# Designing a nanobody against a Streptomyces crystallin-domain protein

The target is a beta/gamma crystallin domain-containing protein from Streptomyces. The site consists mainly of beta strands, with a few adjoining loop residues.

Target sequence: MARRLTRPAEDRRAFVIDHVECRGGENFLKIWSHSDGRDSVDCYANRGRTDFGGWWVDRISTGNNDLIYYDENGDSVKIERWHDITFPNRPPKVTAIEIL

The binder is a 125-residue nanobody, which starts as: EVQLVESGGGLVEAGGSLRLSCVASGLDFDDYNMAWFRQVPGQEREFVSHISWSGVLTYYADSVKGRFTISRDNAKNAMYLQMNELKPDDTAVYYCAAKEIIDYRYLGRRNDYFWGQGTQVTVSS

The predicted pose of the binder on its target:
């Protein structure tokens, strides 16, 4: 898999996902992740994509969103809406995410 | 049966251009991320470029960034590599590769690339 992400292009098909406040939004895509001893919880809405920075993902709640995430090994994984998935043993190191 | 067939290789002078094509059959092309790799005899395959199933995400090895452009046409089941400003160091067999998007219920199953047979690119100085 590529070691370096291309910056999002001004392609008409390339949408930038909305990074939103998690408060009050059960419909949001919610991702729990960690890197270098820090934890993060991030929420997203609306069709689009973003780099995720190679953080280790511990849990994903898709809310009202169909998700594809991209890992550092070149694999892409689809999780449809209304699922809550925990990765207790081998959290993926996620480089990008996309809401369909 | 999945088949990936590369074409467009050949001999070109340094500074020239080539366009590689990869046509896929036996798969639902829209469900696959696609990539180009290259290999010089006696060396491991080297990643060149990757394009996501929709074409929205692209990645390039540092050695080719700015000179190579990956694209795909899902209506034609095809992926392309436009190679500009070619250098002798770009000489290699170029392989088309395909990897299916995994449904989360099948995490932990092996998900290997399908590979084409390769096309030779030779860049003379």
């Amino acid at each position: 898999m590529a070691r370096r992400l291309t910056r999002p292009a001004e392609d008409r098909r390339a949408f930038v996902i909305d990074h939103v406040e998690c408060r009050g939004g059960e419909n949001f895509l919610k991702i729990w992740s960690h890197s270098d001893g820090r934890d993060s919880v991030d929420c997203y809405a609306n069709r689009g994509r973003t780099d995720f920075g190679g953080w280790w993902v511990d849990r994903i709640s898709t809310g009202n969103n169909d998700l594809i995430y991209y890992d550092e090994n070149g694999d892409s994984v689809k999780i449809e809406r209304w699922h809550d998935i925990t990765f207790p043993n081998r959290p993926p190191k996620v480089t990008a995410i996309e809401i369909l | 049966e999945v088949q990936l067939v590369e074409s467009g290789g050949g001999l070109v002078e340094a500074g020239g251009s080539l366009r590689l094509s990869c046509v896929a059959s036996g798969l639902d092309f829209d469900d696959y991320n696609m990539a180009w790799f290259r290999q010089v005899p006696g060396q491991e395959r080297e990643f060149v470029s990757h394009i996501s199933w929709s074409g929205v995400l692209t990645y390039y090895a540092d050695s080719v960034k700015g000179r190579f452009t990956i694209s795909r046409d899902n209506a034609k089941n095809a992926m392309y590599l436009q190679m500009n400003e070619l250098k002798p160091d770009d000489t290699a067999v170029y392989y088309c590769a395909a990897k299916e998007i995994i449904d989360y219920r099948y995490l932990g199953r092996r998900n290997d690339y399908f590979w084409g047979q390769g096309t030779q690119v030779t860049v003379s100085s």

Every structure here is computed, and every judgment of binding rests on prediction rather than measurement. Residues are numbered sequentially along each chain, not by an antibody scheme.

In the starting model, the binder's CDR2 loop lies against target Arg49, Ile68, Tyr70 and Leu100, while CDR3 forms backbone hydrogen bonds with target Ser76 and Lys78. Each variant is made from, and compared with, the best design so far, called the incumbent.

1. There is reason to expect that Ile102Phe makes binding much weaker. Binder Ile102 rests against target Asp75 and Val77 while its backbone pairs with Ser76 and Lys78. The variant cannot be placed reliably on the target, perhaps because a ring in place of the compact, strand-favoring isoleucine disrupts that pairing.

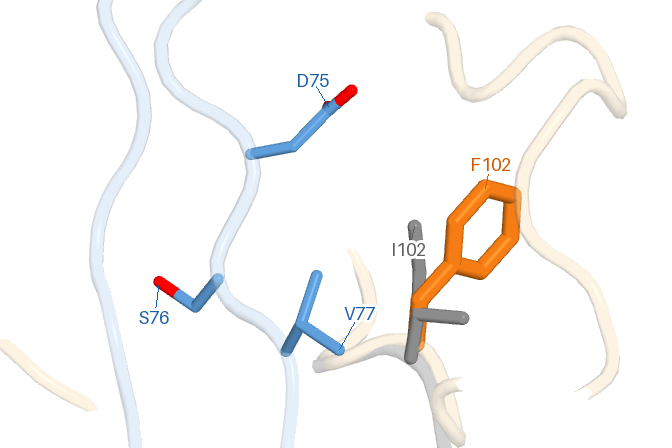
Ile102Phe beside target Asp75, Ser76 and Val77, with the old side chain gray, the new one orange and target residues blue. The close-ups each come from a single predicted structure, whose polar contacts are dashed; some don't hold up in repeat predictions, and the text doesn't count them.

2. Introduced into the incumbent, Val56Ile produces essentially no change in predicted binding. Isoleucine still touches target Arg49 and adds Leu5 and Phe15, but the backbone hydrogen bond to Arg49 disappears. Gain and loss may cancel, and valine stays.

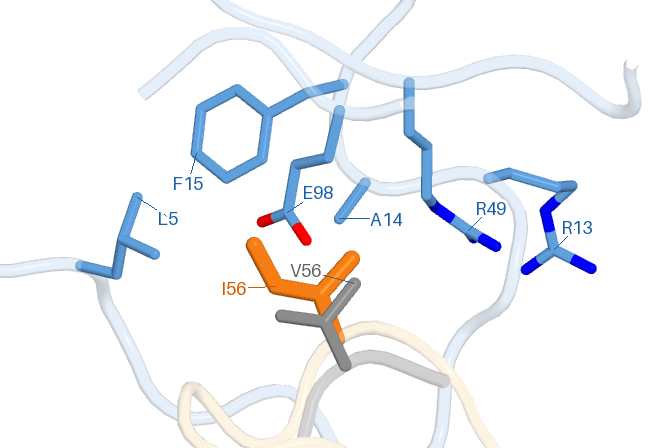
Val56Ile with target Leu5, Phe15, Arg49 and nearby residues.

3. Consider Tyr104Asn, which is predicted to hurt binding severely. Tyrosine pairs its backbone with target Lys78, covers Ile79, His83 and Ile85, and hydrogen-bonds to His83. No dependable complex emerges with asparagine, which is probably too small and polar for this largely hydrophobic patch.

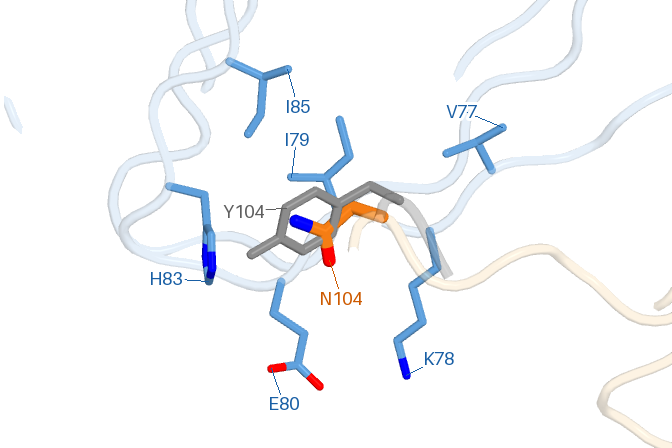
Tyr104Asn with target Lys78, Ile79, His83 and Ile85.

4. Ser54Val and Asp103Asn together can be expected to make binding much weaker. Binder Ser54 only grazes target Arg13 and Glu98, and binder Asp103 lies near the like-charged target Glu80. Removing that repulsion might seem helpful, yet the binding mode becomes uncertain. The contacts do not explain why, and neither substitution can be blamed alone.

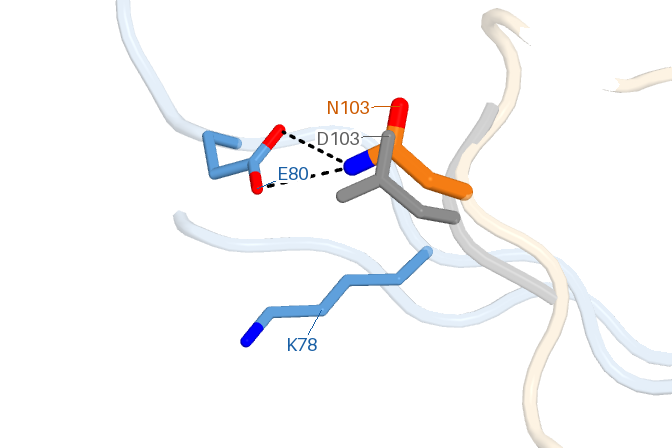
Asp103Asn with target Lys78 and Glu80.

5. In the incumbent, Tyr59Arg produces a predicted gain in binding and is carried forward. Tyrosine scarcely reaches target Thr95 and Ala96, and arginine finds no consistent partner. Binder Val56 picks up a contact with target Arg12, but no direct interaction of the new arginine accounts for the gain.

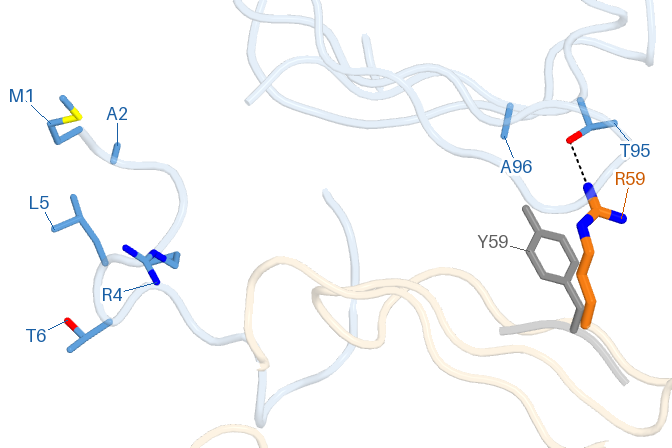
Tyr59Arg with target Thr95, Ala96 and N-terminal residues.

6. Take Tyr104Trp next. It helps modelled binding and is kept. Tryptophan preserves the backbone pairing with target Lys78 and the packing against Ile79, His83 and Ile85. The hydrogen bond to His83 goes, as does the contact between binder Val56 and target Arg12, so the broader ring presumably compensates by covering the patch better.

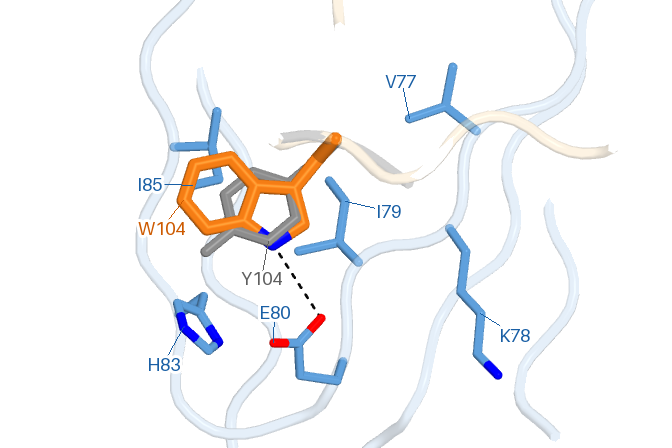
Tyr104Trp with target Lys78, Ile79, His83 and Ile85.

7. There is reason to expect that Leu107Ser weakens binding greatly. Both side chains touch target Val77, but serine offers little nonpolar surface, which may explain the loss. Elsewhere, binder Ile101 gains contacts with target Ile68 and Ser76, while binder Val56 loses its backbone hydrogen bond to target Arg49.

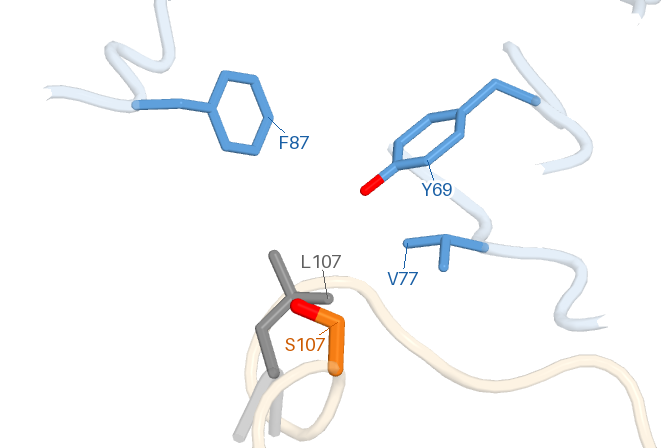
Leu107Ser with target Tyr69, Val77 and Phe87.

8. Introduced into the incumbent, Ile102Tyr produces a large predicted loss. Isoleucine's packing against target Asp75 and Val77 and its backbone pairing give way to an unresolved arrangement. The parallel with phenylalanine suggests that aromatic rings fit poorly here.

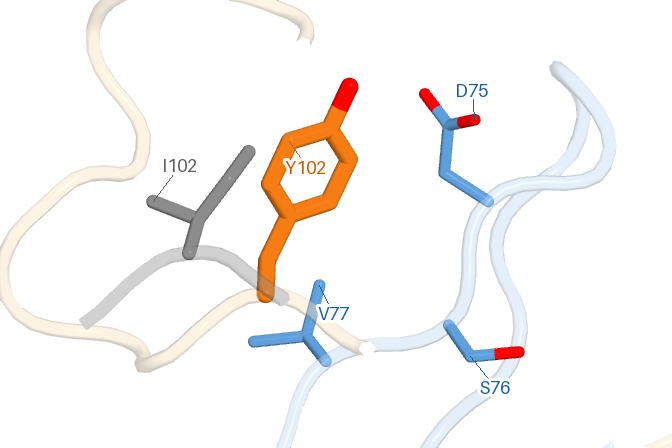
Ile102Tyr with target Asp75, Ser76 and Val77.

9. Consider Leu107Gly, which sharply reduces computed binding. The side chain that met target Val77 is removed, and the model finds no convincing placement for the binder. Glycine probably both sacrifices hydrophobic contact and loosens CDR3.

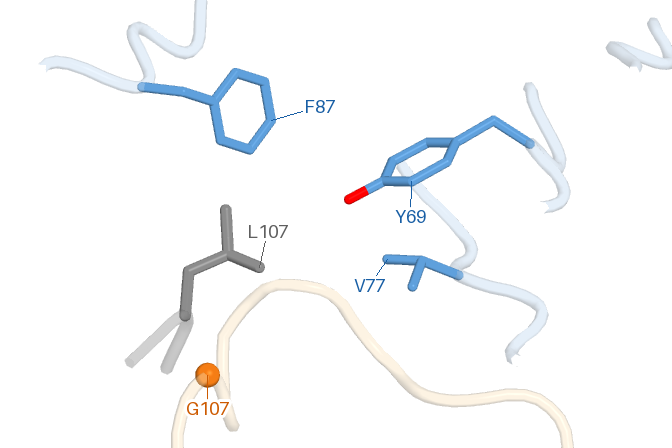
Leu107Gly with target Tyr69, Val77 and Phe87.

10. Arg105Thr can be expected to make binding weaker. Arginine forms a salt bridge with target Glu80, whereas the short, neutral threonine makes no lasting contact. Binder Ile101 and Ile102 also lose touch with target Lys78 and Asp75, respectively. These losses apparently outweigh any relief from binder Asp103 no longer lying near target Glu80.

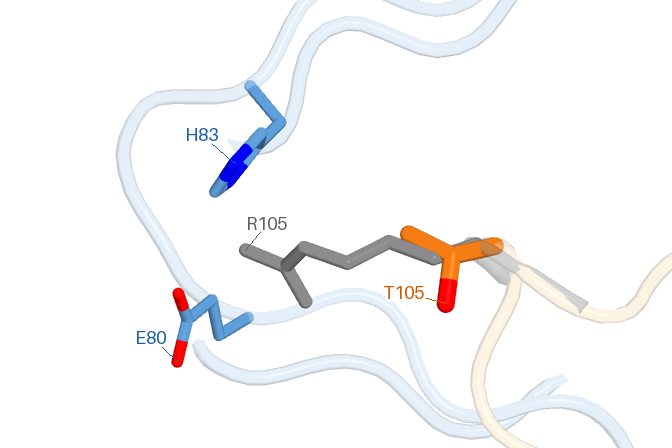
Arg105Thr with target Glu80 and His83.

11. Placed in the incumbent, Leu107Phe produces a loss in predicted binding. The ring contacts target Phe87 instead of Val77. The penalty is smaller than for serine or glycine, suggesting that nonpolar bulk is useful here but that leucine has the better shape.

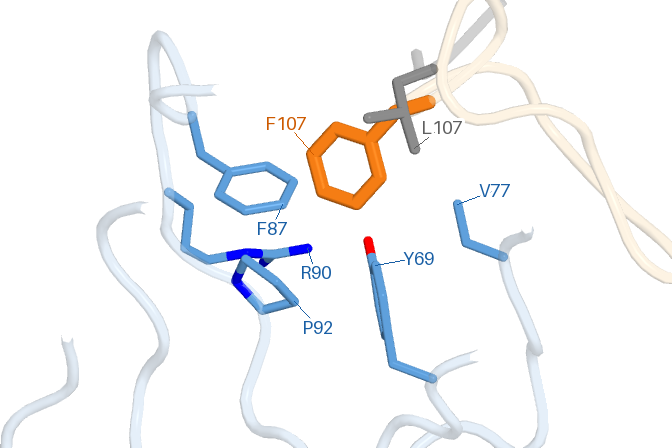
Leu107Phe with target Tyr69, Val77, Phe87, Arg90 and Pro92.

12. Now take Val56Phe with Leu57Ile. The pair helps predicted binding and is carried forward. Phenylalanine gives up the backbone hydrogen bond to target Arg49 but spans Arg49, Tyr70 and Ala96, while isoleucine keeps Tyr70 and releases Arg49. The binder shifts, bringing its His50 to target Gly74 and its Ile101 to target Ser76. Its Trp53 loses a hydrogen bond to target Glu98, and its Lys99 stops packing against target Asp75. Wider aromatic contact may contribute, but the two substitutions are not separated here.

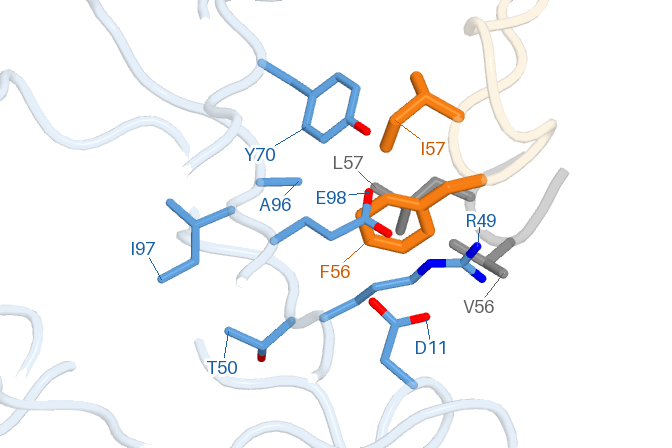
Val56Phe and Leu57Ile with target Arg49, Tyr70, Ala96 and nearby residues.

13. There is reason to expect that Gly55Arg makes binding weaker. Neither residue holds a contact with the target, so the effect looks indirect. Binder Ser54 gains a hydrogen bond to target Glu98, but binder His50 and Phe56 lose target Gly74 and Tyr70, respectively. Glycine may allow a turn in CDR2 that arginine strains.

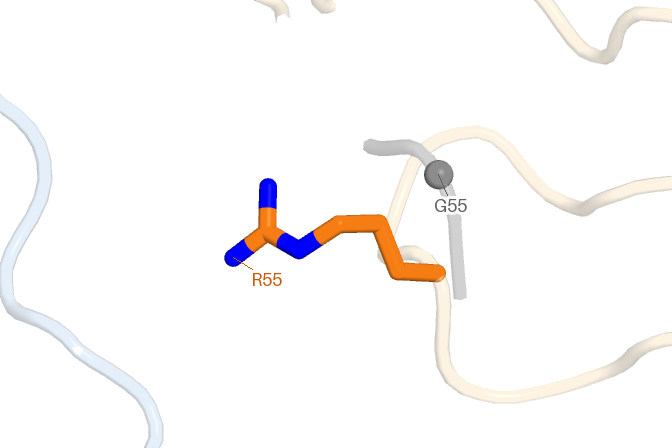
Gly55Arg, with no target residue near enough to be drawn.

14. Introduced into the incumbent, Phe56Leu produces a modelled loss in binding. Leucine touches target Ala14 and restores the backbone hydrogen bond to Arg49, but forfeits the ring's packing across Arg49, Tyr70 and Ala96. Binder His50 also parts from target Gly74. The recovered bond seems an inadequate exchange.

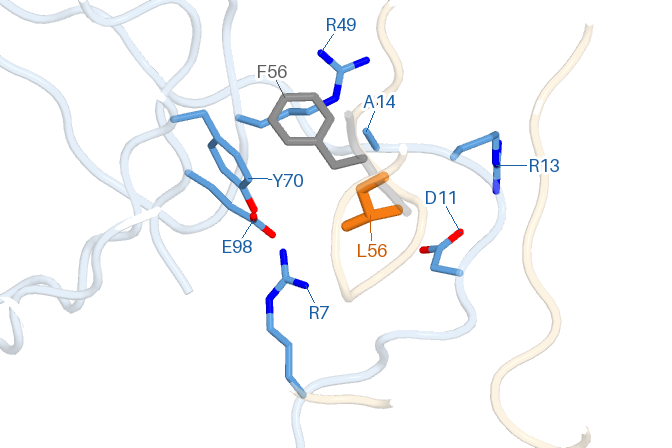
Phe56Leu with target Ala14, Arg49, Tyr70 and nearby residues.

15. Consider His50Leu, which improves predicted binding and joins the incumbent. Leucine stays against target Gly74, although it cannot make histidine's hydrogen bond to that backbone. Binder Arg59 now touches target Glu72 and hydrogen-bonds to target Thr95 and the backbone of Asp71. The benefit may therefore come through a better-seated neighbor.

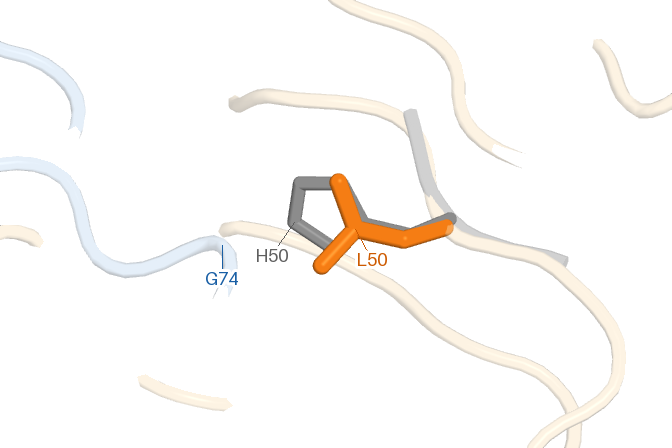
His50Leu with target Gly74.

16. Phe56Tyr can be expected to weaken binding. The ring keeps target Arg49 and Tyr70 but loses Ala96. The added hydroxyl plausibly prevents it from settling against that small nonpolar side chain.

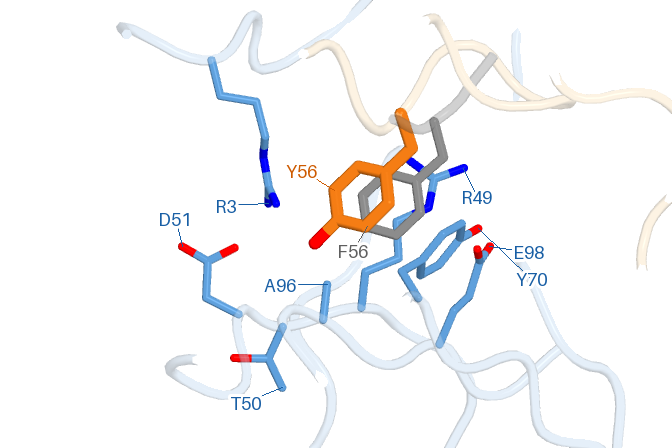
Phe56Tyr with target Arg49, Tyr70, Ala96 and nearby residues.

17. In the incumbent, Lys99Phe produces a large loss in computed binding. Lysine forms a salt bridge with target Asp75, and with phenylalanine no trustworthy complex is obtained. The missing charge is a likely cause, although the ring's bulk could also interfere.

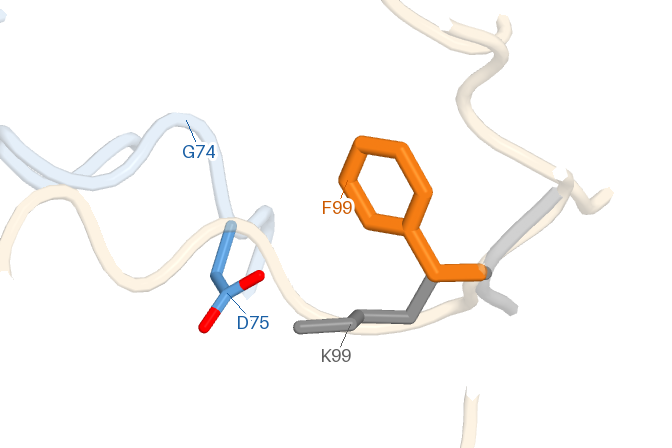
Lys99Phe with target Gly74 and Asp75, the variant superimposed on the earlier design's pose.

18. Turn to Phe56Ile, which is predicted to hurt binding greatly. Isoleucine meets target Ala14 and Arg49 but not Tyr70 or Ala96. The binder moves, and its Arg59 loses hydrogen bonds to the target backbone at Asp71 and Glu72. The phenyl ring thus appears to help position the rest of CDR2.

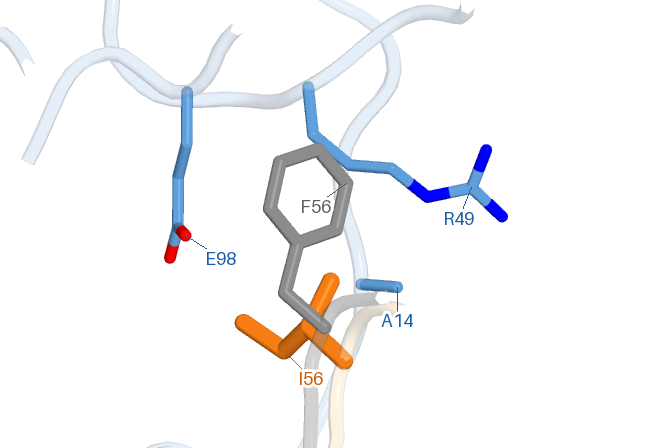
Phe56Ile with target Ala14, Arg49 and Glu98, the old binder superimposed on the new pose.

19. There is reason to expect that Phe56Ser with Arg59Tyr makes binding much weaker. The binder shifts, and serine replaces the ring's packing with hydrogen bonds to target Arg49 and Glu98. Tyrosine merely brushes target Ala96, where arginine had engaged Asp71, Glu72 and Thr95. Either substitution, or both, could be responsible.

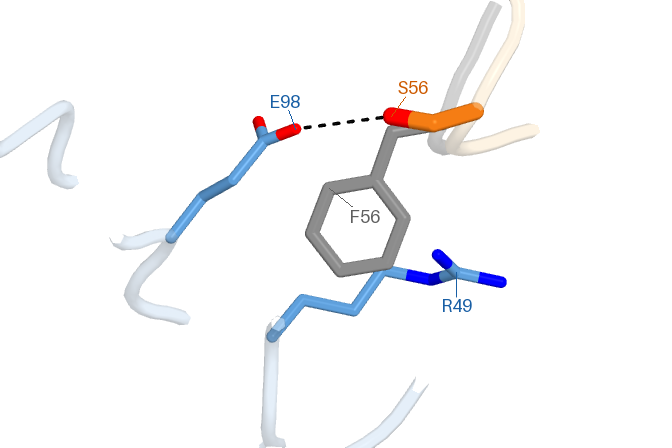
Phe56Ser with target Arg49 and Glu98, the old binder superimposed on the new pose.

The best design is variant 15, which carries His50Leu, Val56Phe, Leu57Ile, Tyr59Arg and Tyr104Trp. It is predicted to bind far better than the starting nanobody, and its interface is modelled with confidence.

Final sequence: EVQLVESGGGLVEAGGSLRLSCVASGLDFDDYNMAWFRQVPGQEREFVSLISWSGFITRYADSVKGRFTISRDNAKNAMYLQMNELKPDDTAVYYCAAKEIIDWRYLGRRNDYFWGQGTQVTVSS

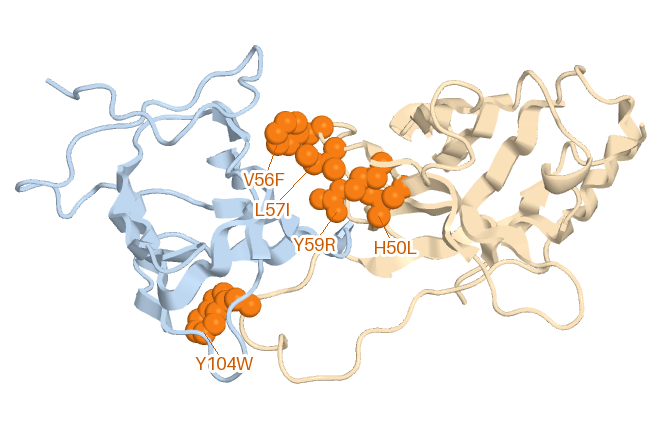
The final complex, with the target pale blue, the binder pale orange and the substituted side chains as orange spheres.

Against this target, the predictions favor a CDR3 that pairs its backbone with target Ser76 and Lys78 and supports that pairing with well-fitted nonpolar side chains. They prefer isoleucine at binder position 102 and leucine at 107, both against target Val77, and tryptophan at 104 over target Ile79, His83 and Ile85. Positive charges at binder positions 99 and 105 complement target Asp75 and Glu80.

In and around CDR2, they favor phenylalanine at 56 across target Arg49, Tyr70 and Ala96, leucine at 50 against target Gly74, glycine at 55, and arginine at 59 reaching the target backbone at Asp71 and Glu72. Binder Ile57 is compatible with this arrangement, though its own contribution is unknown. The predictions argue against aromatic rings at 102, a small polar residue at 104, very small or aromatic residues at 107, and removal of either salt bridge. Once position 56 holds phenylalanine, even leucine or tyrosine there is expected to weaken binding.